# Editing a minibinder against heat shock protein C

This site on heat shock protein C from *Advenella incenata* poses a mixed chemical problem. Its strands expose aromatic and aliphatic side chains, while the neighbouring loops carry polar groups and arginines. A binder has to cover the nonpolar surface without burying polar atoms that lack partners.

Target sequence: MNSWRPFCLAEQTYELTHLDKYVHTYVQPAKGDNPERKYVVEISFSLHCFTRGPESGESTKTPYAYSDAKETRIFDTRRYELSKSLKTIVEQLPMSACFHTNHSTYFSIKHINEQGVVEDYEIYFSVSKPAGRDSKLQIFVITAYPRDREYTNKPAGRRNKKINFFVILNNVLQGKATRPAP

Starting design, a helical minibinder of 72 residues: MVTKKEFEEAKKRLLKIFKDAEEEYGDNEEHARKVDAAEKRIMKKYLSRGWTKAEVTKLISDAIIEHIQALH

Predicted complex (target, then binder):
């Protein structure tokens, strides 16, 4: 989605422009004989970053309904407020512990609120490069949610290995698989 | 060219494989191995049926994204 229209309920307007698609350049510093590298990346966010699925028996014919081209979901104030941090979190991926998932080129991070008031904020993203000589790397934030019973019924995985963010970017550029070693 | 119906049926089958692996193995190395094997089998199967690499790549990507979103 290139841009997200505001969510409007009664007289309240919730702007979503912080989740609009944008381009960011990551800079990998020079080290030893390796020169500085720049990675131009297009960053986009899923509807799932600020909405939830309908609960059992819940109608999507509600003032809280929010749709993209594929689905209708329920606008979620908790996810919305957390999503205000997503741009900063994604830009700080070089400093973050990224974790493999069970799927190549799909990764997670955990973000803990400094004040400890909000549960762990778990973010899933994919990294790809579309076909074409001049195509940009793409990061797609697949979902982002606080880890509690309301948003997930699955305990945190314990076998997920870490991976450096620049290794992810370089492997995608080279067309290499990004799976943990057996 | 793959029809929308063929694409959606293939995606549904792959999603079932991912869901079954999630339920049987949880988050462990066996789960990751099963998923990797399934992705490779699906790539080989649909390429041999005349799907383009782009179509098979999109199928696998869409299924993984939808599966991750369904868990959270």
């Amino acid at each position: 989605m290139n841009s997200w229209r505001p969510f409007c309920l009664a007289e309240q307007t919730y702007e979503l422009t912080h989740l609009d698609k944008y381009v960011h350049t990551y800079v990998q510093p020079a080290k030893g004989d390796n020169p500085e590298r720049k990675y131009v990346v297009e960053i986009s966010f899923s509807l799932h970053c600020f909405t939830r699925g309908p609960e059992s028996g819940e109608s999507t014919k509600t003032p809280y309904a929010y749709s993209d081209a594929k689905e209708t979901r329920i606008f979620d104030t908790r996810r919305y407020e957390l999503s205000k941090s997503l741009k900063t979190i994604v830009e700080q991926l070089p400093m973050s512990a990224c974790f493999h998932t069970n799927h190549s080129t799909y990764f997670s991070i955990k973000h803990i609120n400094e004040q400890g008031v909000v549960e762990d904020y778990e973010i899933y993203f994919s990294v790809s490069k579309p076909a074409g000589r001049d195509s940009k790397l793409q990061i797609f934030v697949i979902t982002a949610y606080p880890r509690d019973r309301e948003y997930t019924n699955k305990p945190a995985g314990r076998r997920n290995k870490k991976i450096n963010f620049f290794v992810i970017l370089n492997n995608v550029l080279q067309g290499k698989a990004t799976r943990p070693a057996p | 060219m793959v029809t929308k119906k063929e694409f959606e049926e293939a995606k549904k089958r792959l999603l079932k494989i991912f869901k079954d692996a999630e339920e049987e193995y949880g988050d462990n190395e066996e789960h990751a191995r099963k998923v990797d094997a399934a992705e490779k089998r699906i790539m080989k199967k649909y390429l041999s049926r005349g799907w383009t690499k782009a179509e098979v790549t999109k199928l696998i990507s869409d299924a993984i994204i939808e599966h991750i979103q369904a868990l959270h």

All structures and changes in binding described here are computed, and none is measured. Each trial is compared with the parent sequence, meaning the best design up to that point, and its edits carry forward only if it scores above that parent.

## Trial 1: glutamine 69 to leucine

Changing glutamine 69 to leucine is predicted to be deleterious. On the binder's third helix, glutamine lies against target His48 and Ile142 and hydrogen bonds to target Ser46 and the Ile142 backbone. Leucine keeps the packing and reaches target Thr143, but cannot form either bond, which probably explains the drop.

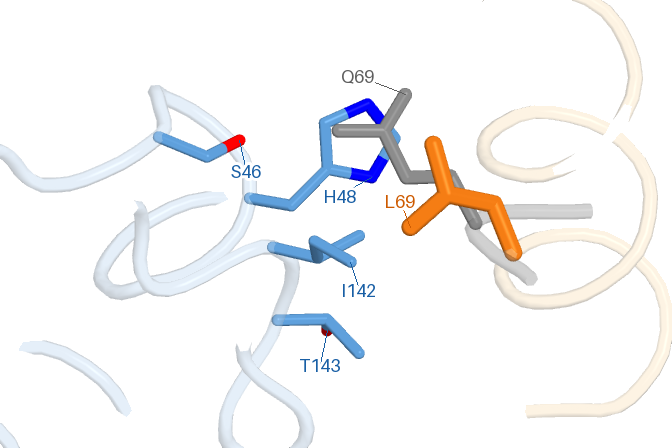
Glutamine 69 to leucine, with the old side chain gray, the new one orange, and target Ser46, His48, Ile142 and Thr143 blue. These views use one predicted model apiece and draw its polar contacts as dashes; the text follows the consensus of the predictions, so the two can differ.

## Trial 2: isoleucine 65 to leucine

Isoleucine 65 to leucine scores far below the parent sequence. The isoleucine, also on the third helix, rests on target Phe140 and Ile142; with leucine, the binder cannot be placed reliably. Since the two are hydrophobic isomers, shape may matter here, particularly branching at the beta carbon, next to the backbone.

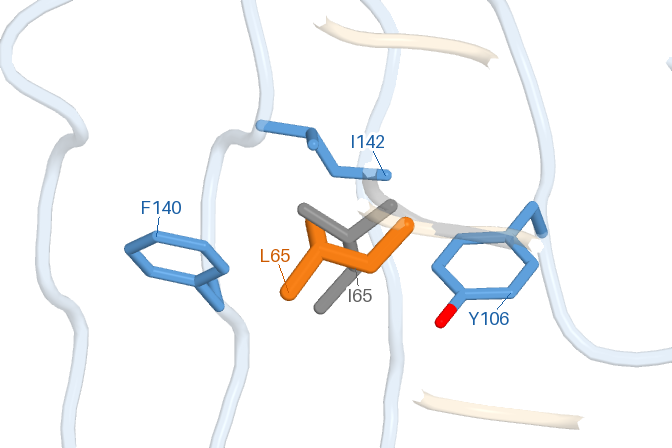
Isoleucine 65 to leucine, beside target Tyr106, Phe140 and Ile142.

## Trial 3: isoleucine 65 to phenylalanine, leucine 71 to methionine

Together, isoleucine 65 to phenylalanine and leucine 71 to methionine score below the parent sequence. The ring retains isoleucine's partners and adds target Tyr106, while position 71 loses a backbone hydrogen bond to target Thr152. The binder moves, separating its Phe18 and His31 from target His103 and Asn102, respectively. Extra bulk at 65 could be responsible, although neither edit is tested alone.

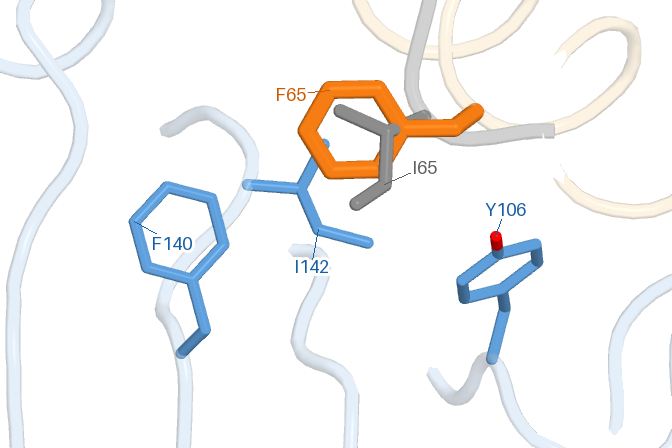
Isoleucine 65 to phenylalanine, with target Tyr106, Phe140 and Ile142.

## Trial 4: leucine 71 to tyrosine

The prediction for leucine 71 to tyrosine is neutral. At the end of the third helix, the backbone bond to target Thr152 gives way to a glancing contact with target Tyr151, suggesting that the bond contributes little.

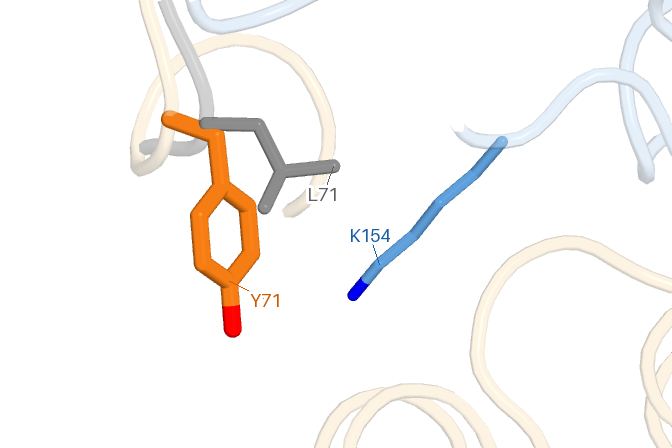
Leucine 71 to tyrosine, near target Lys154.

## Trial 5: isoleucine 65 to glutamate, glutamine 69 to glutamate

Combining isoleucine 65 to glutamate with glutamine 69 to glutamate is predicted to be strongly deleterious. No dependable bound arrangement emerges. Both original side chains lie against target Ile142, and stripping water from two carboxylates there would plausibly be costly, though their separate effects are unknown.

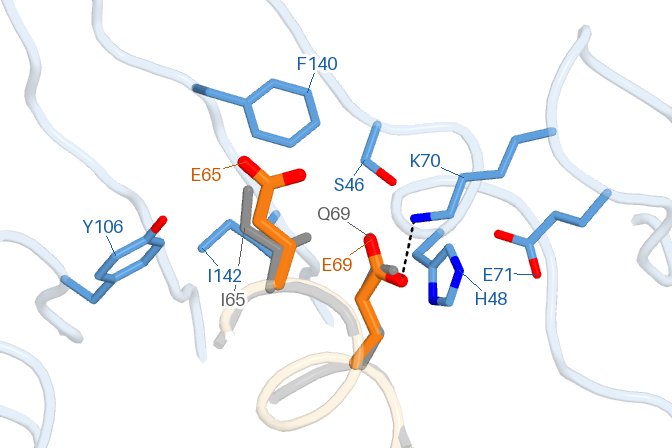
Isoleucine 65 to glutamate and glutamine 69 to glutamate, among target residues including Ser46, His48, Phe140 and Ile142.

## Trial 6: glutamate 29 to tryptophan

Glutamate 29 to tryptophan scores level with the parent sequence. Neither residue makes a lasting contact with the target from this second-helix position, which may be why such different chemistry is tolerated.

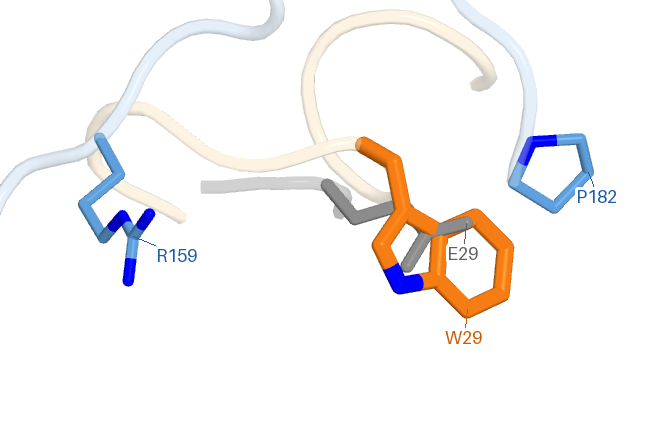
Glutamate 29 to tryptophan, with target Arg159 and Pro182.

## Trial 7: phenylalanine 18 to tyrosine

On the first helix, phenylalanine 18 to tyrosine is predicted to be neutral. Either ring sits against target His103, and the added hydroxyl finds no hydrogen-bond partner on the target.

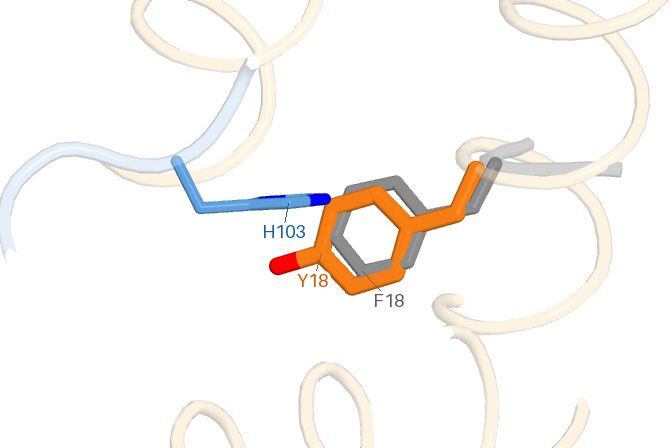
Phenylalanine 18 to tyrosine, beside target His103.

## Trial 8: glutamate 39 to aspartate, leucine 71 to valine

With glutamate 39 to aspartate and leucine 71 to valine, the design scores about the same as its parent. The shorter acid on the second helix loses a hydrogen bond to target His103. Valine gives up the backbone bond to target Thr152 and only brushes target Lys154. Neither bond appears essential.

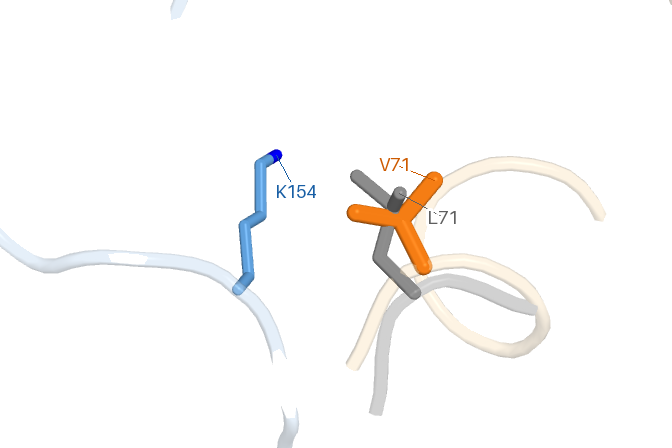
Leucine 71 to valine, near target Lys154.

## Trial 9: phenylalanine 18 to arginine, histidine 31 to glutamine

Pairing phenylalanine 18 to arginine with histidine 31 to glutamine is predicted to be deleterious. Arginine merely grazes target His103. Glutamine, on the second helix, preserves histidine's hydrogen bond to target Asn102 but not its packing. Binder Val35 and Glu39 also lose contact with target His103. One or both rings may therefore help seat the binder on this loop.

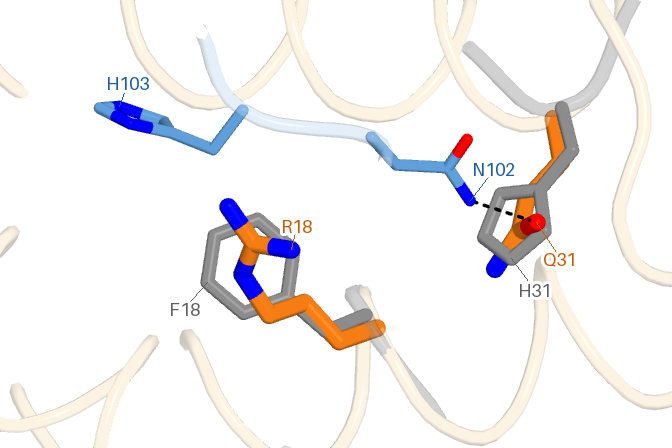
Phenylalanine 18 to arginine and histidine 31 to glutamine, with target Asn102 and His103.

## Trial 10: asparagine 28 to aspartate

Asparagine 28 to aspartate scores above the parent sequence and is carried forward. In the loop joining the first two helices, asparagine skims target Asn102 and Arg159, whereas aspartate has no persistent partner. Binder His72 also loses a backbone bond to target Arg79. These contacts do not explain the gain; longer-range attraction to the target's basic residues is one possibility.

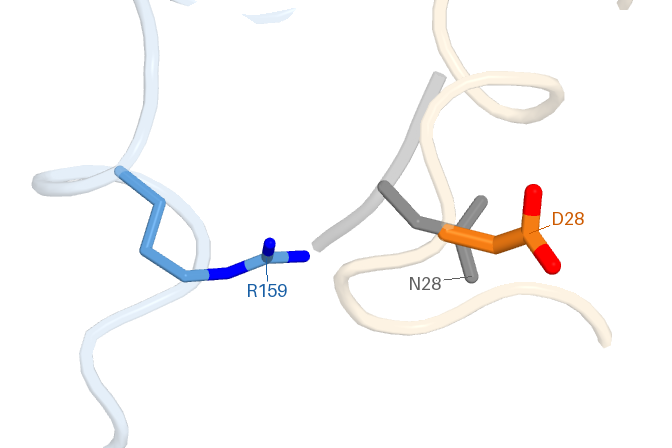
Asparagine 28 to aspartate, near target Arg159.

## Trial 11: aspartate 27 to asparagine, isoleucine 68 to valine

Aspartate 27 to asparagine with isoleucine 68 to valine scores below the new parent sequence. The loop aspartate touches target Ala156 and forms a salt bridge with target Arg159; asparagine does neither. On the third helix, valine keeps target Tyr124 and Ile142 but loses Tyr106, and the binder shifts. Lost charge pairing, reduced packing or both could account for the result.

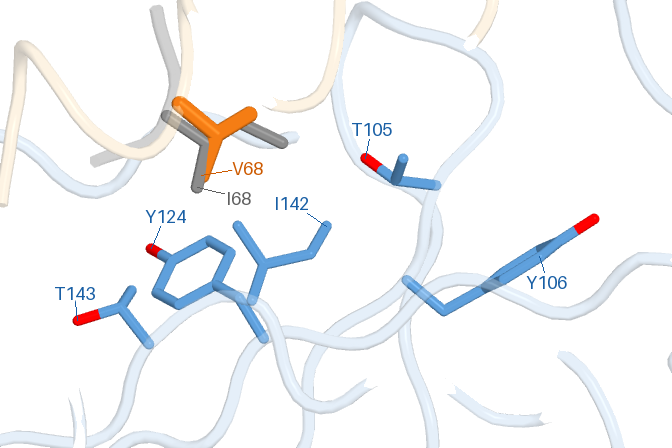
Isoleucine 68 to valine, among target Thr105, Tyr106, Tyr124, Ile142 and Thr143.

## Trial 12: isoleucine 64 to leucine, histidine 72 to phenylalanine

A deleterious effect is predicted for isoleucine 64 to leucine with histidine 72 to phenylalanine. Position 64, on the third helix, stays against target His103 but trades Tyr106 for Thr105. The terminal phenylalanine adds target Tyr124 and Thr143 to histidine's contact with Tyr145. As the binder repositions, its Ser61 and Ile68 also leave target Tyr106, perhaps outweighing the added packing.

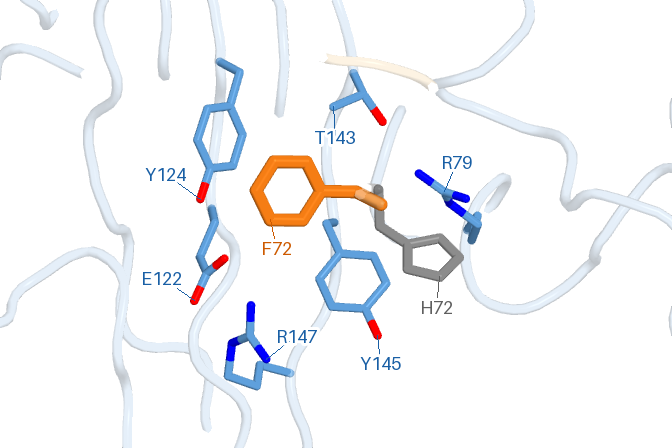
Histidine 72 to phenylalanine, with target residues including Arg79, Tyr124, Thr143 and Tyr145.

## Trial 13: aspartate 28 to glutamine, isoleucine 64 to alanine

Aspartate 28 to glutamine plus isoleucine 64 to alanine is predicted to be beneficial, and both edits join the parent sequence. Glutamine gains a hydrogen bond to the backbone of target Arg158. Alanine keeps target His103 and Tyr106 and adds Thr105. The binder resettles, with its Glu39 exchanging target His103 for a hydrogen bond to Ser104 and a salt bridge to Arg179. A smaller residue at 64 may permit this fit, but either edit could supply the gain.

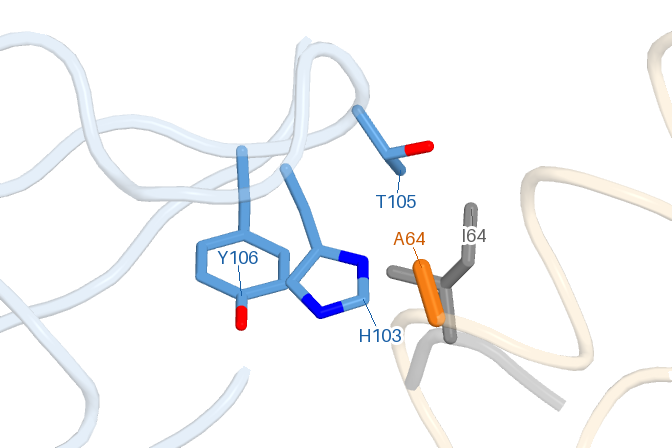
Isoleucine 64 to alanine, beside target His103, Thr105 and Tyr106.

## Trial 14: glutamate 39 to proline, leucine 71 to tyrosine

Glutamate 39 to proline with leucine 71 to tyrosine scores on a par with the parent sequence. Proline forfeits the links to target Ser104 and Arg179, and tyrosine loses leucine's faint contacts with target Asn153 and Pro155. Such tolerance is notable because proline usually disrupts helices. New hydrogen bonds from binder His72 to target Thr143 and Tyr145 may compensate, or position 39 may contribute little.

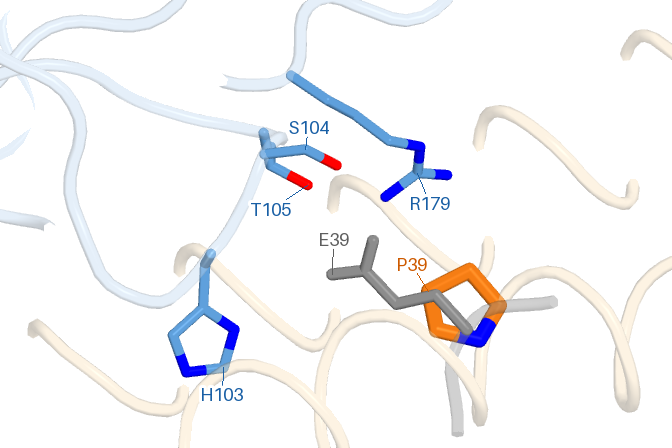
Glutamate 39 to proline, with target His103, Ser104, Thr105 and Arg179.

## Trial 15: arginine 33 to lysine, alanine 64 to isoleucine

The design carrying arginine 33 to lysine and alanine 64 to isoleucine scores below its parent. Neither residue at 33, on the second helix, engages the target consistently. Isoleucine loses alanine's contact with target Thr105, and the binder shifts, returning its Glu39 from target Ser104 and Arg179 to His103. Restored bulk at 64 is the likelier cause.

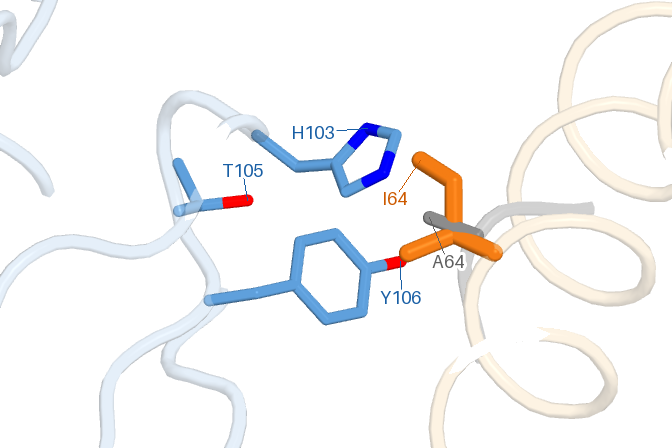
Alanine 64 to isoleucine, beside target His103, Thr105 and Tyr106.

## Trial 16: isoleucine 65 to threonine, isoleucine 68 to valine

Together, isoleucine 65 to threonine and isoleucine 68 to valine score above the parent sequence, and both are kept. Threonine holds target Phe140 and Ile142 while releasing Thr105, which binder Ser61 now touches. Valine keeps target Tyr106 and exchanges Tyr124 and Thr143 for Ile142. Both replacements are smaller yet still beta-branched, which may suit the repositioned helix. The same valine belongs to the losing pair in trial 11, so it cannot be called beneficial alone.

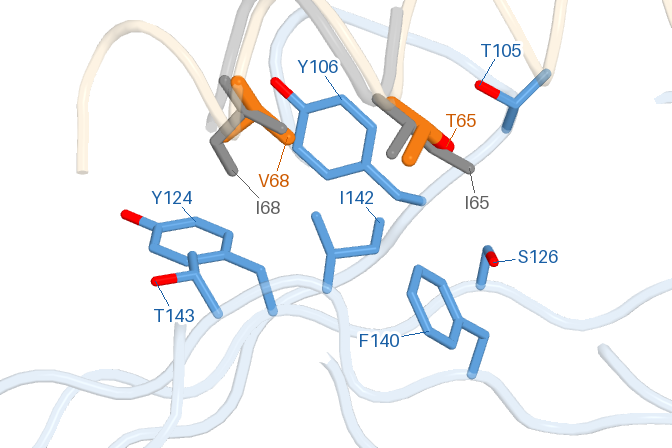
Isoleucine 65 to threonine and isoleucine 68 to valine, among target residues including Tyr106, Tyr124, Phe140 and Ile142.

## Trial 17: aspartate 36 to asparagine, alanine 64 to isoleucine

Aspartate 36 to asparagine with alanine 64 to isoleucine scores far below the parent sequence. The second-helix aspartate forms salt bridges with target Arg158 and Arg179; asparagine makes only marginal contacts. Isoleucine still meets target His103 and Tyr106, but the binder moves and its Glu39 again leaves target Ser104. The larger drop than in trial 15 suggests that the charge matters, although the parents differ.

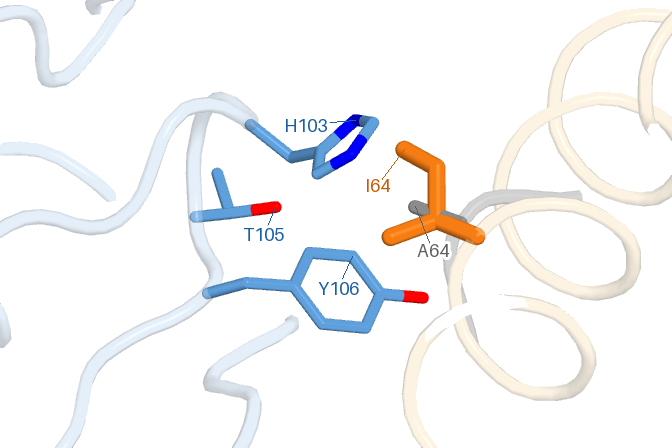
Alanine 64 to isoleucine, with target His103, Thr105 and Tyr106.

## The resulting design

The best design comes from trial 16 and scores far above the start, with a confidently predicted interface. Its net edits are asparagine 28 to glutamine, isoleucine 64 to alanine, isoleucine 65 to threonine and isoleucine 68 to valine.

Final sequence: MVTKKEFEEAKKRLLKIFKDAEEEYGDQEEHARKVDAAEKRIMKKYLSRGWTKAEVTKLISDAATEHVQALH

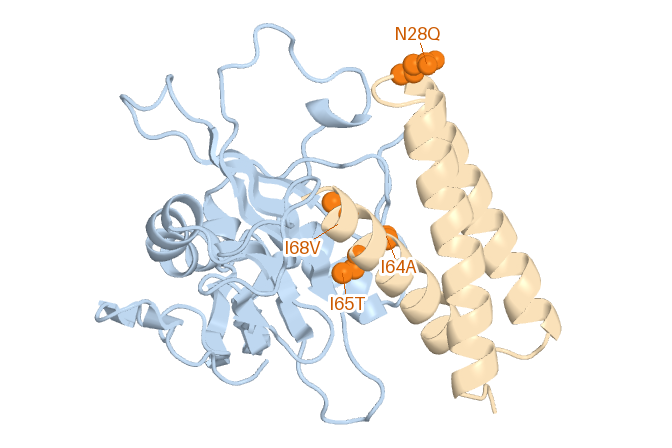
The final complex, with the target pale blue, the binder pale orange and side chains that differ from the start as orange spheres.

## What this target wants from a binder

The predictions favor a compact face on the third helix. Binder Ala64 meets target His103 and Tyr106, while beta-branched binder Thr65 and Val68 together cover target Tyr106, Phe140 and Ile142. These residues arrive in paired edits and are best kept together. Binder position 69 favors glutamine, which both packs and hydrogen bonds.

Along the target's loops, the predictions favor rings at binder positions 18 and 31, against target His103 and Asn102, and acids at binder positions 27 and 36, facing target Arg158, Arg159 and Arg179. This evidence also rests mainly on paired edits. Binder positions 29, 39 and 71 appear permissive.

The clearest edits to avoid are leucine at 65 or 69. Combined edits also argue against phenylalanine at 65, glutamate at both 65 and 69, renewed bulk at 64 and neutralizing the acids at 27 or 36. Predicted binding here seems to depend more on matching shape and polarity than on adding hydrophobic bulk.